The starting design is a nanobody set against an AraC-type DNA-binding protein from Lewinellaceae, possibly a single domain of it.

Target sequence: MQEQTLYIDDMVCYRCILVVEQLLKEAGWKILEIELGYVRAIPPTANISLQGLSDGLRKVGLRLRQDGHNLITQVKGIIIEYVYDDLATMDIPLSEIIVREVEMSYSYVSRHFSSSEQRTIEEFYQLHRIERAKRLLFQTNTNIKSVAQRLKYKSPGHFSASFRKLTGETPSDFRAKGNYKPQPIDKL

Starting nanobody: QVQLQESGGGLVQPGGSLRLSCAASGSIFEVNNAGWYRQTPGNQRELVATITKRRRTYYADSLKGRFTISRENAENTVYLQMNSLKPEDTAIYYCKYYITDANGIGYDYWGQGTQVTVSS

Predicted starting complex, target first:
């Protein structure tokens, strides 16, 4: 059987990876690689219909994409993985990962991203860092300092300022309200 | 508490091979990313290779094609296969784990280091 690459929208967290893995295994696929936004796998039969997998993914809030890998989609997936899989903790700059994965200069990628998205890679990155911060504040009781450290802010103060700039409120006030409703990462 | 056990270092001739391993044990909820770093006297520790929990890999440019990082998740162990070793690869090699707790908060854990010496 020849491997296929399946692109999956709305795949916003690590637990989505586990759900996708289970769905593929139950459908008889042999998984070679699984990442936020895509999976490489071998189908159980040649010419398998993807409708059953698509239906299963939809039930858990995920969407199988039929035609969707282009430069911008790939770059978005890299940024999302960098934020949600904590790649900053491994001392690799985001720009270096982007250049290696897309095999184009950062200048080219950055200009193309800005033109296509009407926002910069840096703005997209910061948006996702703050969305990740909201999830950590909502889902855990850890202190603000620990959240800032996890997300690699220079200090709790820098984190709080960035959080307020992008959300309009402090991290402490956000946690106290307790009314956060997560958005799918690909709709940011 | 988490304990890291590094092994596989030692003395080797130029052109030789070594395989480093680093096993994490103890009170582990979820192992996330892992990597290998190296340090020579008087210099900052530098990244050699990293591997995500889903086995995506990244390497320092100077090591292209000579080193391979891998992991065995069932045993919380990460490996570094080092081929075609050169005297400039002589260093103390450290493994690093990023491990998350049940609340989703992650912490860095470092090994004690293992010496790799490539004789000239």
């Amino acid at each position: 059987m020849q491997e296929q690459t399946l692109y999956i929208d709305d795949m916003v967290c690590y637990r989505c990876i586990l759900v996708v893995e289970q769905l593929l295994k139950e459908a008889g696929w042999k998984i070679l690689e699984i990442e936020l936004g895509y999976v490489r796998a071998i189908p159980p039969t040649a010419n398998i219909s993807l409708q059953g997998l698509s239906d299963g993914l939809r039930k858990v809030g995920l969407r199988l994409r039929q035609d969707g890998h282009n430069l911008i989609t790939q770059v978005k997936g890299i940024i999302i993985e960098y934020v949600y899989d904590d790649l900053a903790t491994m001392d690799i700059p985001l720009s270096e990962i982007i250049v290696r994965e897309v095999e184009m200069s950062y200048s080219y990628v950055s200009r193309h991203f800005s033109s296509s998205e009407q926002r910069t890679i840096e703005e997209f990155y910061q948006l996702h860092r703050i969305e990740r911060a909201k999830r950590l504040l909502f889902q855990t009781n850890t202190n603000i300092k620990s959240v800032a450290q996890r997300l690699k802010y220079k200090s709790p103060g820098h984190f709080s300022a960035s959080f307020r700039k992008l959300t309009g409120e402090t991290p402490s006030d956000f946690r106290a309200k307790g009314n956060y409703k997560p958005q799918p990462i690909d709709k940011l | 508490q988490v304990q890291l056990q590094e092994s596989g270092g030692g003395l080797v001739q130029p052109g030789g091979s070594l395989r480093l391993s680093c096993a994490a044990s103890g009170s582990i909820f979820e192992v996330n990313n892992a990597g290998w770093y190296r340090q020579t006297p008087g210099n900052q520790r530098e990244l050699v290779a990293t591997i995500t929990k889903r086995r995506r890999t990244y390497y320092a440019d100077s090591l292209k094609g000579r080193f391979t990082i891998s992991r065995e998740n069932a045993e919380n162990t990460v490996y570094l296969q080092m081929n075609s070793l050169k005297p400039e690869d002589t260093a103390i090699y450290y493994c690093k784990y990023y491990i998350t707790d049940a609340n989703g908060i992650g912490y860095d854990y470092w090994g004690q280091g293992t010496q790799v010496t490539v004789s000239s």

Numbering runs sequentially along each chain, not by an antibody scheme. Every structure and outcome here is a prediction, with no measured affinity behind it.

The nanobody's CDR2 lies over target L87, M90, I92 and I97, with its arginines reaching target E35, E81 and D85. CDR1, CDR3 and the framework meet the target stretch from D85 to I92, and the CDR3 backbone also touches target R150.

## Position 96

In CDR3, K96 forms a salt bridge with target D91 and hydrogen-bonds to the backbone of target T89. What does K96L do?

It is predicted to weaken binding, and the model finds no reliable placement for the variant. Leucine can make neither polar interaction, which probably explains the setback.

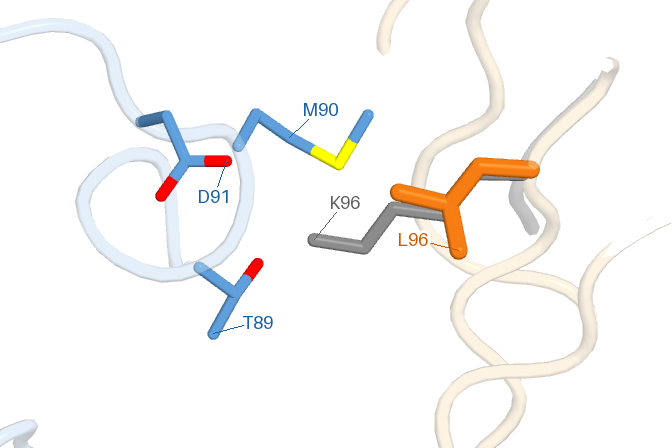
K96L near target T89, M90 and D91, with the old side chain gray, the new one orange and target residues blue. Here and below, any dashes link polar atoms that lie close in one sampled model; a bond that most other predictions lack is treated as absent in the text.

## Positions 58 and 98

Y58 in CDR2 rests on target L87, I92 and I97, and Y98 in CDR3 on target T89. How does Y58M/Y98K fare?

Predicted affinity decreases sharply, leaving no dependable pose. Losing either ring could be responsible.

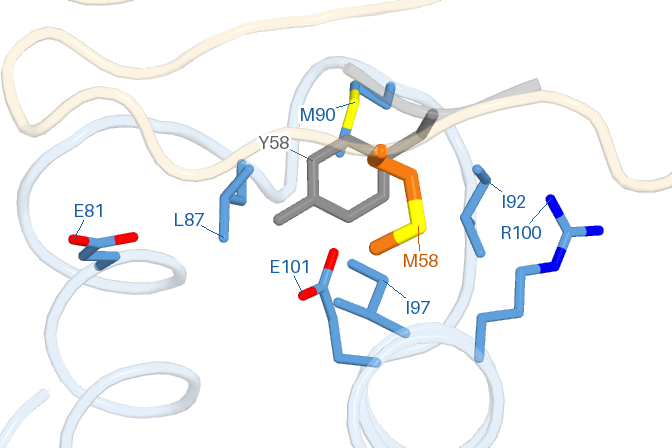
Y58M among target L87, M90, I92 and I97.

## Positions 52 and 58

T52 in CDR2 touches target L87, part of the patch under Y58. What follows from T52S/Y58R?

The variant is far less likely to bind, by the model, and its pose is uncertain. Serine gives up a methyl group and arginine brings charge to a greasy surface, so both are plausible causes.

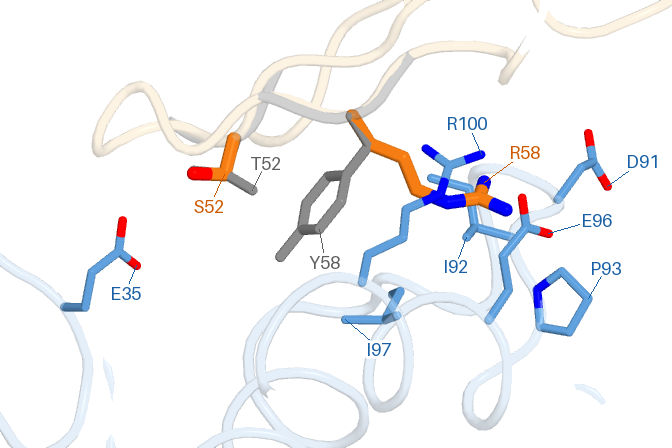
T52S/Y58R laid onto the earlier pose, near target I92, E96, I97 and R100.

## Positions 58 and 105

Y58F removes the hydroxyl from that same ring, while I105L alters a CDR3 residue with no steady contact. What is their joint effect?

Y58F/I105L comes out ahead in the prediction and becomes the best design so far. F58 covers target M90, I92 and I97, and L105 reaches target T142 and S146. The added CDR3 packing may help, though neither substitution is tested alone.

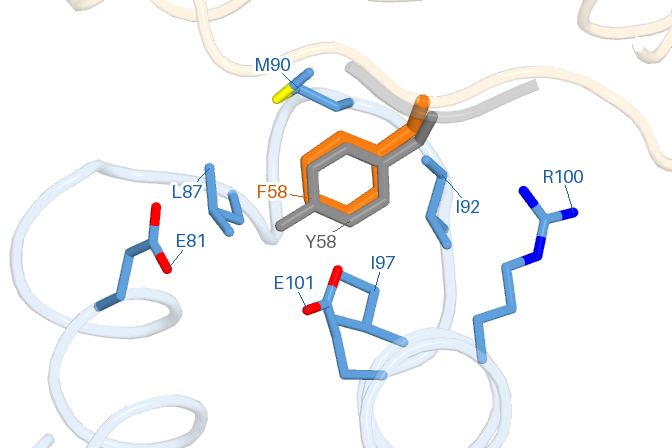
Y58F beside target L87, M90, I92 and I97.

## Positions 98 and 105

Y98 now lies against target D86, T89 and R150, hydrogen-bonding to R150, while L105 touches target T142 and S146. What about Y98L/L105H?

The pair is computed to be strongly unfavorable, with no trustworthy pose. Leucine cannot supply the tyrosine's hydrogen bond and histidine makes position 105 more polar; either could matter.

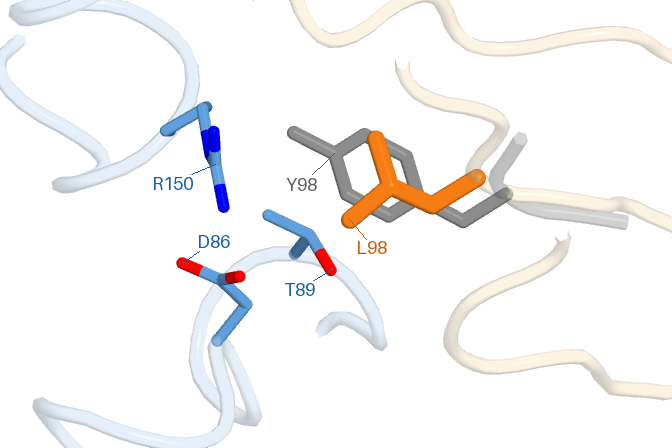
Y98L beside target D86, T89 and R150.

## Position 98

What does Y98H alone do at that same site among target D86, T89 and R150?

Predicted affinity decreases. H98 hydrogen-bonds to target D86 and R150 but no longer packs against R150, and binder L105 loses target S146. Tyrosine's larger ring seems to fit better.

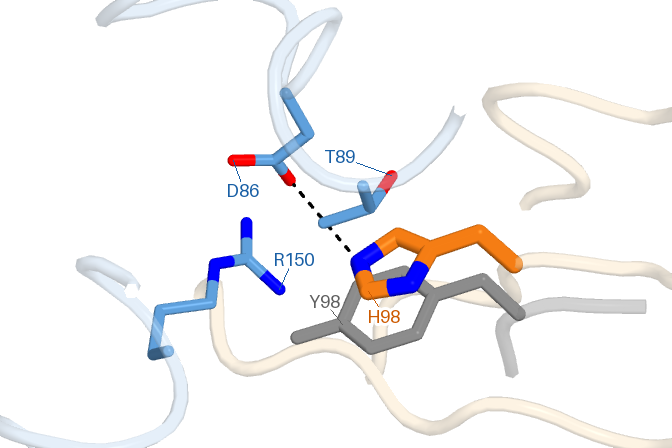
Y98H with target D86, T89 and R150.

## Position 33

In CDR1, N33 hydrogen-bonds to target T89 and the backbone of D85 and D86, and touches M90. How does N33Y change things?

It is predicted to strengthen binding and is carried forward. Y33 packs against target L87, T89 and M90, hydrogen-bonding to the T89 side chain and the backbone of T89 and M90. Binder N32 takes over the bond to target D85. The ring likely buries more surface while still satisfying polar groups.

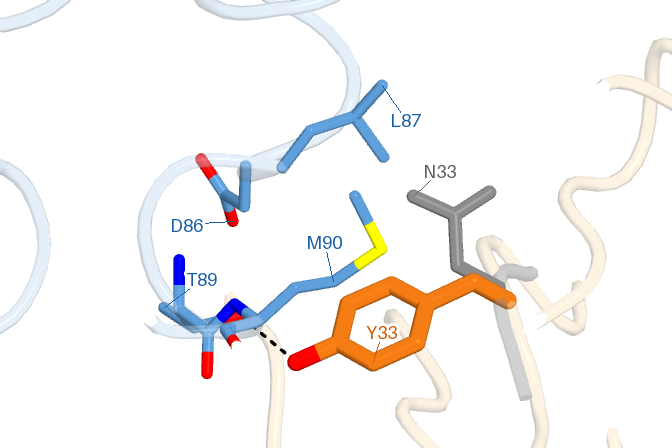
N33Y near target D86, L87, T89 and M90, with the old binder laid onto the new pose.

## Positions 33 and 56

Y33 sits on target L87, T89 and M90, and R56 in CDR2 forms salt bridges with target E35, E81 and E101. Where does Y33N/R56S land?

It comes out far behind in the prediction. N33 returns to the target backbone at D85 and D86, and S56 offers only a hydrogen bond to target E81. Lost packing and lost charge pairing may both contribute.

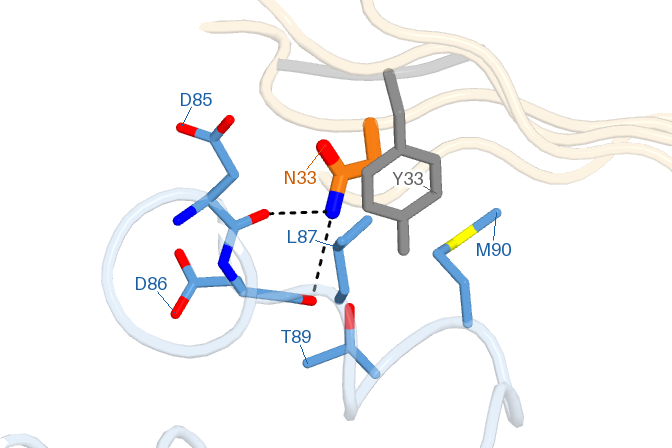
Y33N near target D85, D86, L87, T89 and M90.

## Positions 105 and 106

In the best design so far, L105 touches target T140 and R150, and the G106 backbone hydrogen-bonds to R150. What does L105H/G106Q bring?

The variant is less likely to bind, by the model. H105 keeps only target T140, while Q106 packs against and hydrogen-bonds to target R150. Perhaps glutamine cannot replace the leucine packing and glycine backbone bond.

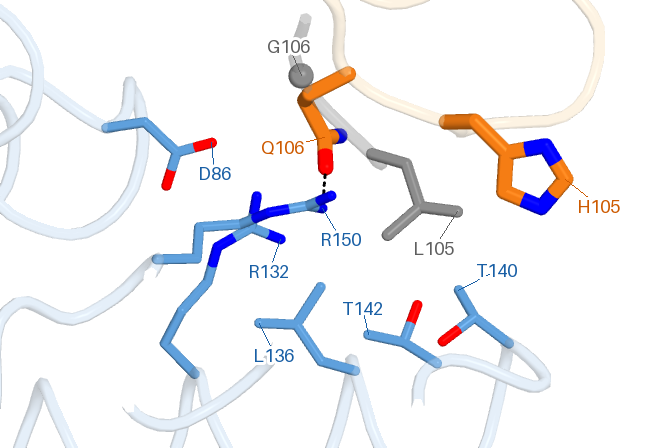
L105H/G106Q near target T140, T142 and R150.

## Positions 33 and 56 again

Y33N/R56K swaps the ring on target L87, T89 and M90 for an amide, and puts lysine among the target glutamates that R56 pairs with. What happens?

Predicted affinity decreases steeply, and the pose shifts. K56 still pairs with target E81 and E101, while N33 packs only against target M90. With the charge preserved, suspicion falls mainly on losing Y33.

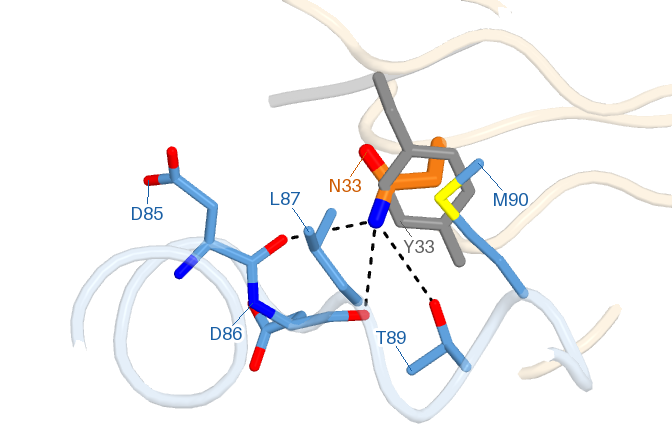
Y33N with target D85, D86, L87, T89 and M90.

## Positions 52 and 103

T52 hydrogen-bonds to target E81 and touches L87, while N103 in CDR3 only grazes target Q139 and T140. How does T52V/N103Y compare?

It is computed to be unfavorable. V52 packs against target L87 and M90 but cannot bond to E81, and Y103 remains peripheral. The missing hydroxyl is one possible cause, but the pair leaves this unresolved.

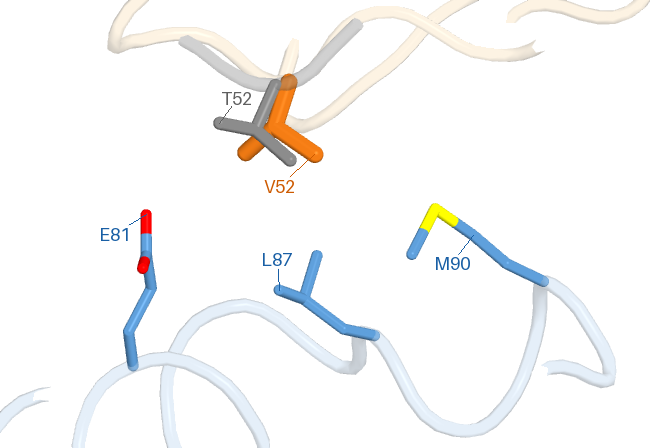
T52V beside target E81, L87 and M90.

## Positions 33 and 58

Y33 covers target L87, T89 and M90, and F58 covers target M90, I92 and I97. What comes of Y33A/F58Y?

The pair is predicted to weaken binding greatly, and the nanobody shifts. A33 touches only target M90, while Y58 lies on target L87, I92 and I97. Stripping position 33 of its ring and hydrogen bonds is the likelier cause.

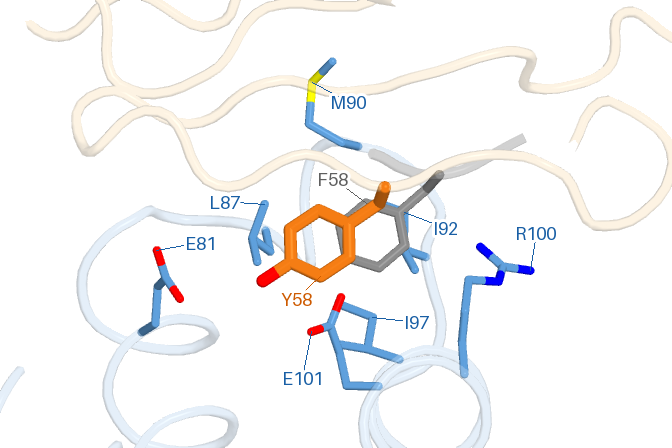
F58Y among target L87, M90, I92 and I97.

## Positions 50 and 58

In CDR2, T50 touches target M90, next to F58 on target M90, I92 and I97. What does T50V/F58Y yield?

Predicted affinity increases, making this the best design so far. V50 offers target M90 a wholly nonpolar side chain. Y58 keeps the phenylalanine's contacts, adds target R100 and hydrogen-bonds to target E101. Either substitution may help, and the result further implicates Y33A in the previous variant.

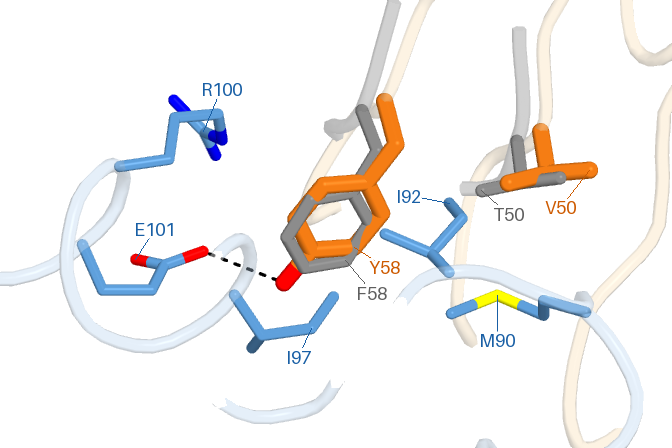
T50V/F58Y with target M90, I92, I97, R100 and E101.

## Position 56

R56 now forms salt bridges with target E81 and E101. What does R56K do by itself?

Predicted affinity is essentially unchanged, and the substitution is not kept. K56 pairs with both glutamates and with target E35. Either positive side chain seems to serve, which supports blaming Y33N for the earlier Y33N/R56K result.

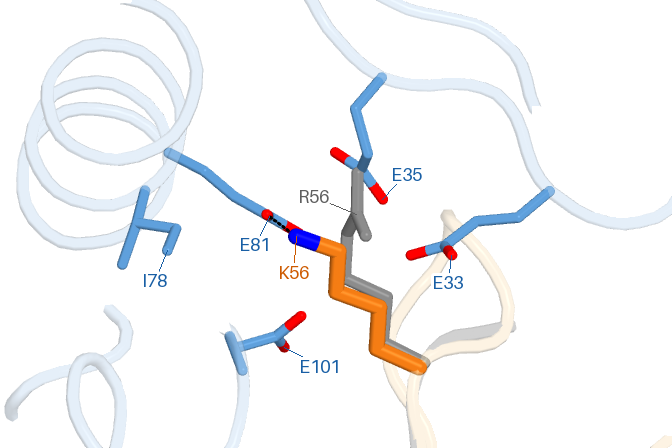
R56K near target E35, E81 and E101, with the old binder laid onto the new pose.

## Positions 52 and 55

T52 now touches only target L87, and R55 in CDR2 has no lasting contact. How does T52V/R55G do?

It comes out level in the prediction, so the best design so far stands. V52 touches target L87 and M90, and G55 makes no steady contact. Valine may be tolerated here because T52 has already lost its bond to target E81.

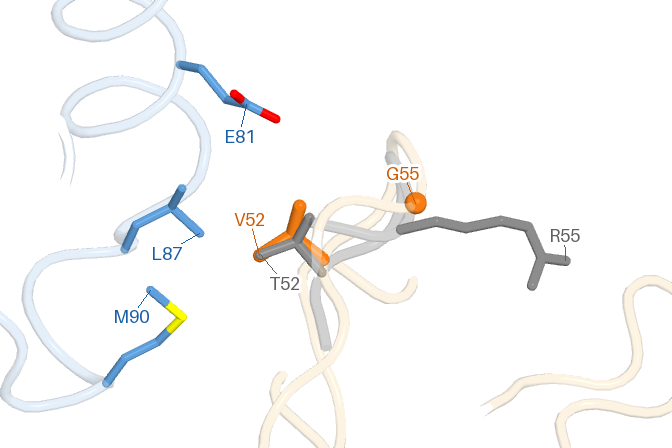
T52V/R55G near target E81, L87 and M90.

## Positions 105 and 107

L105 packs against target T140, T142 and R150, while Y107 just brushes R150. What is the effect of L105T/Y107I?

The variant falls behind in the prediction. T105 only skims target T142 and R150, I107 has no steady partner, and binder G106 loses its backbone bond to R150. Reduced packing probably loosens the loop, though the substitutions cannot be separated.

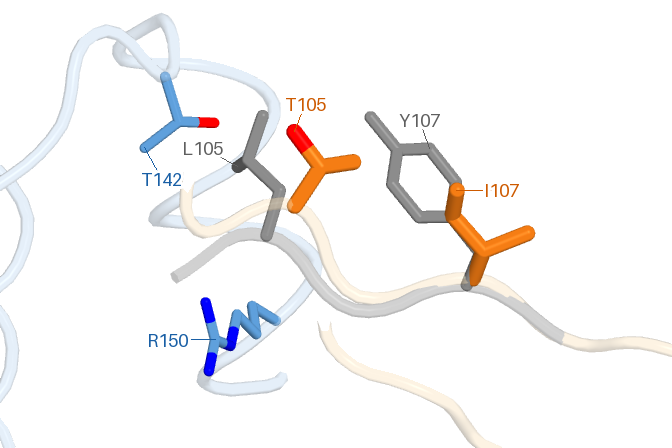
L105T/Y107I near target T142 and R150, with the old binder laid onto the new pose.

## What the target wants

The best design overall is N33Y/T50V/I105L, with position 58 back at tyrosine. Its interface is modelled with confidence, and it is far more likely to bind than the start, by the model.

Final nanobody: QVQLQESGGGLVQPGGSLRLSCAASGSIFEVNYAGWYRQTPGNQRELVAVITKRRRTYYADSLKGRFTISRENAENTVYLQMNSLKPEDTAIYYCKYYITDANGLGYDYWGQGTQVTVSS

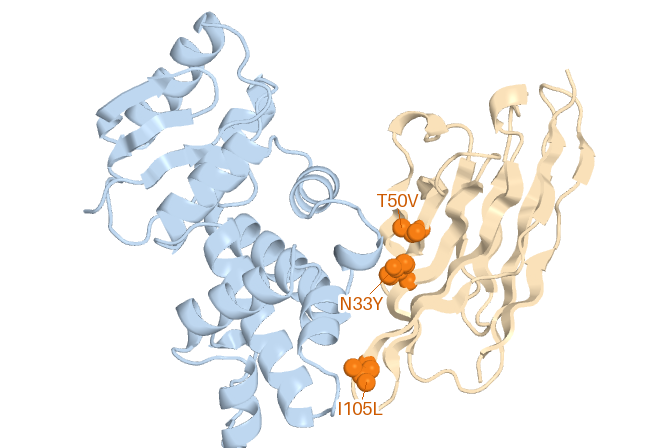
The final complex, with the target pale blue, the binder pale orange and side chains that differ from the start as orange spheres.

The predictions favor aromatic rings on the target's central patch: tyrosine at binder position 33 against target T89 and M90, and tyrosine or phenylalanine at 58 over target M90, I92 and I97. Valine at 50 fits beside them. Around this core, they favor a positive charge at 56 for target E81 and E101, lysine at 96 and tyrosine at 98 near target T89, and leucine at 105 against target T140, T142 and R150.

They disfavor leucine at 96 and histidine at 98. On evidence from paired substitutions, they also argue against small residues at 33, nonaromatic ones at 58 and polar ones at 105.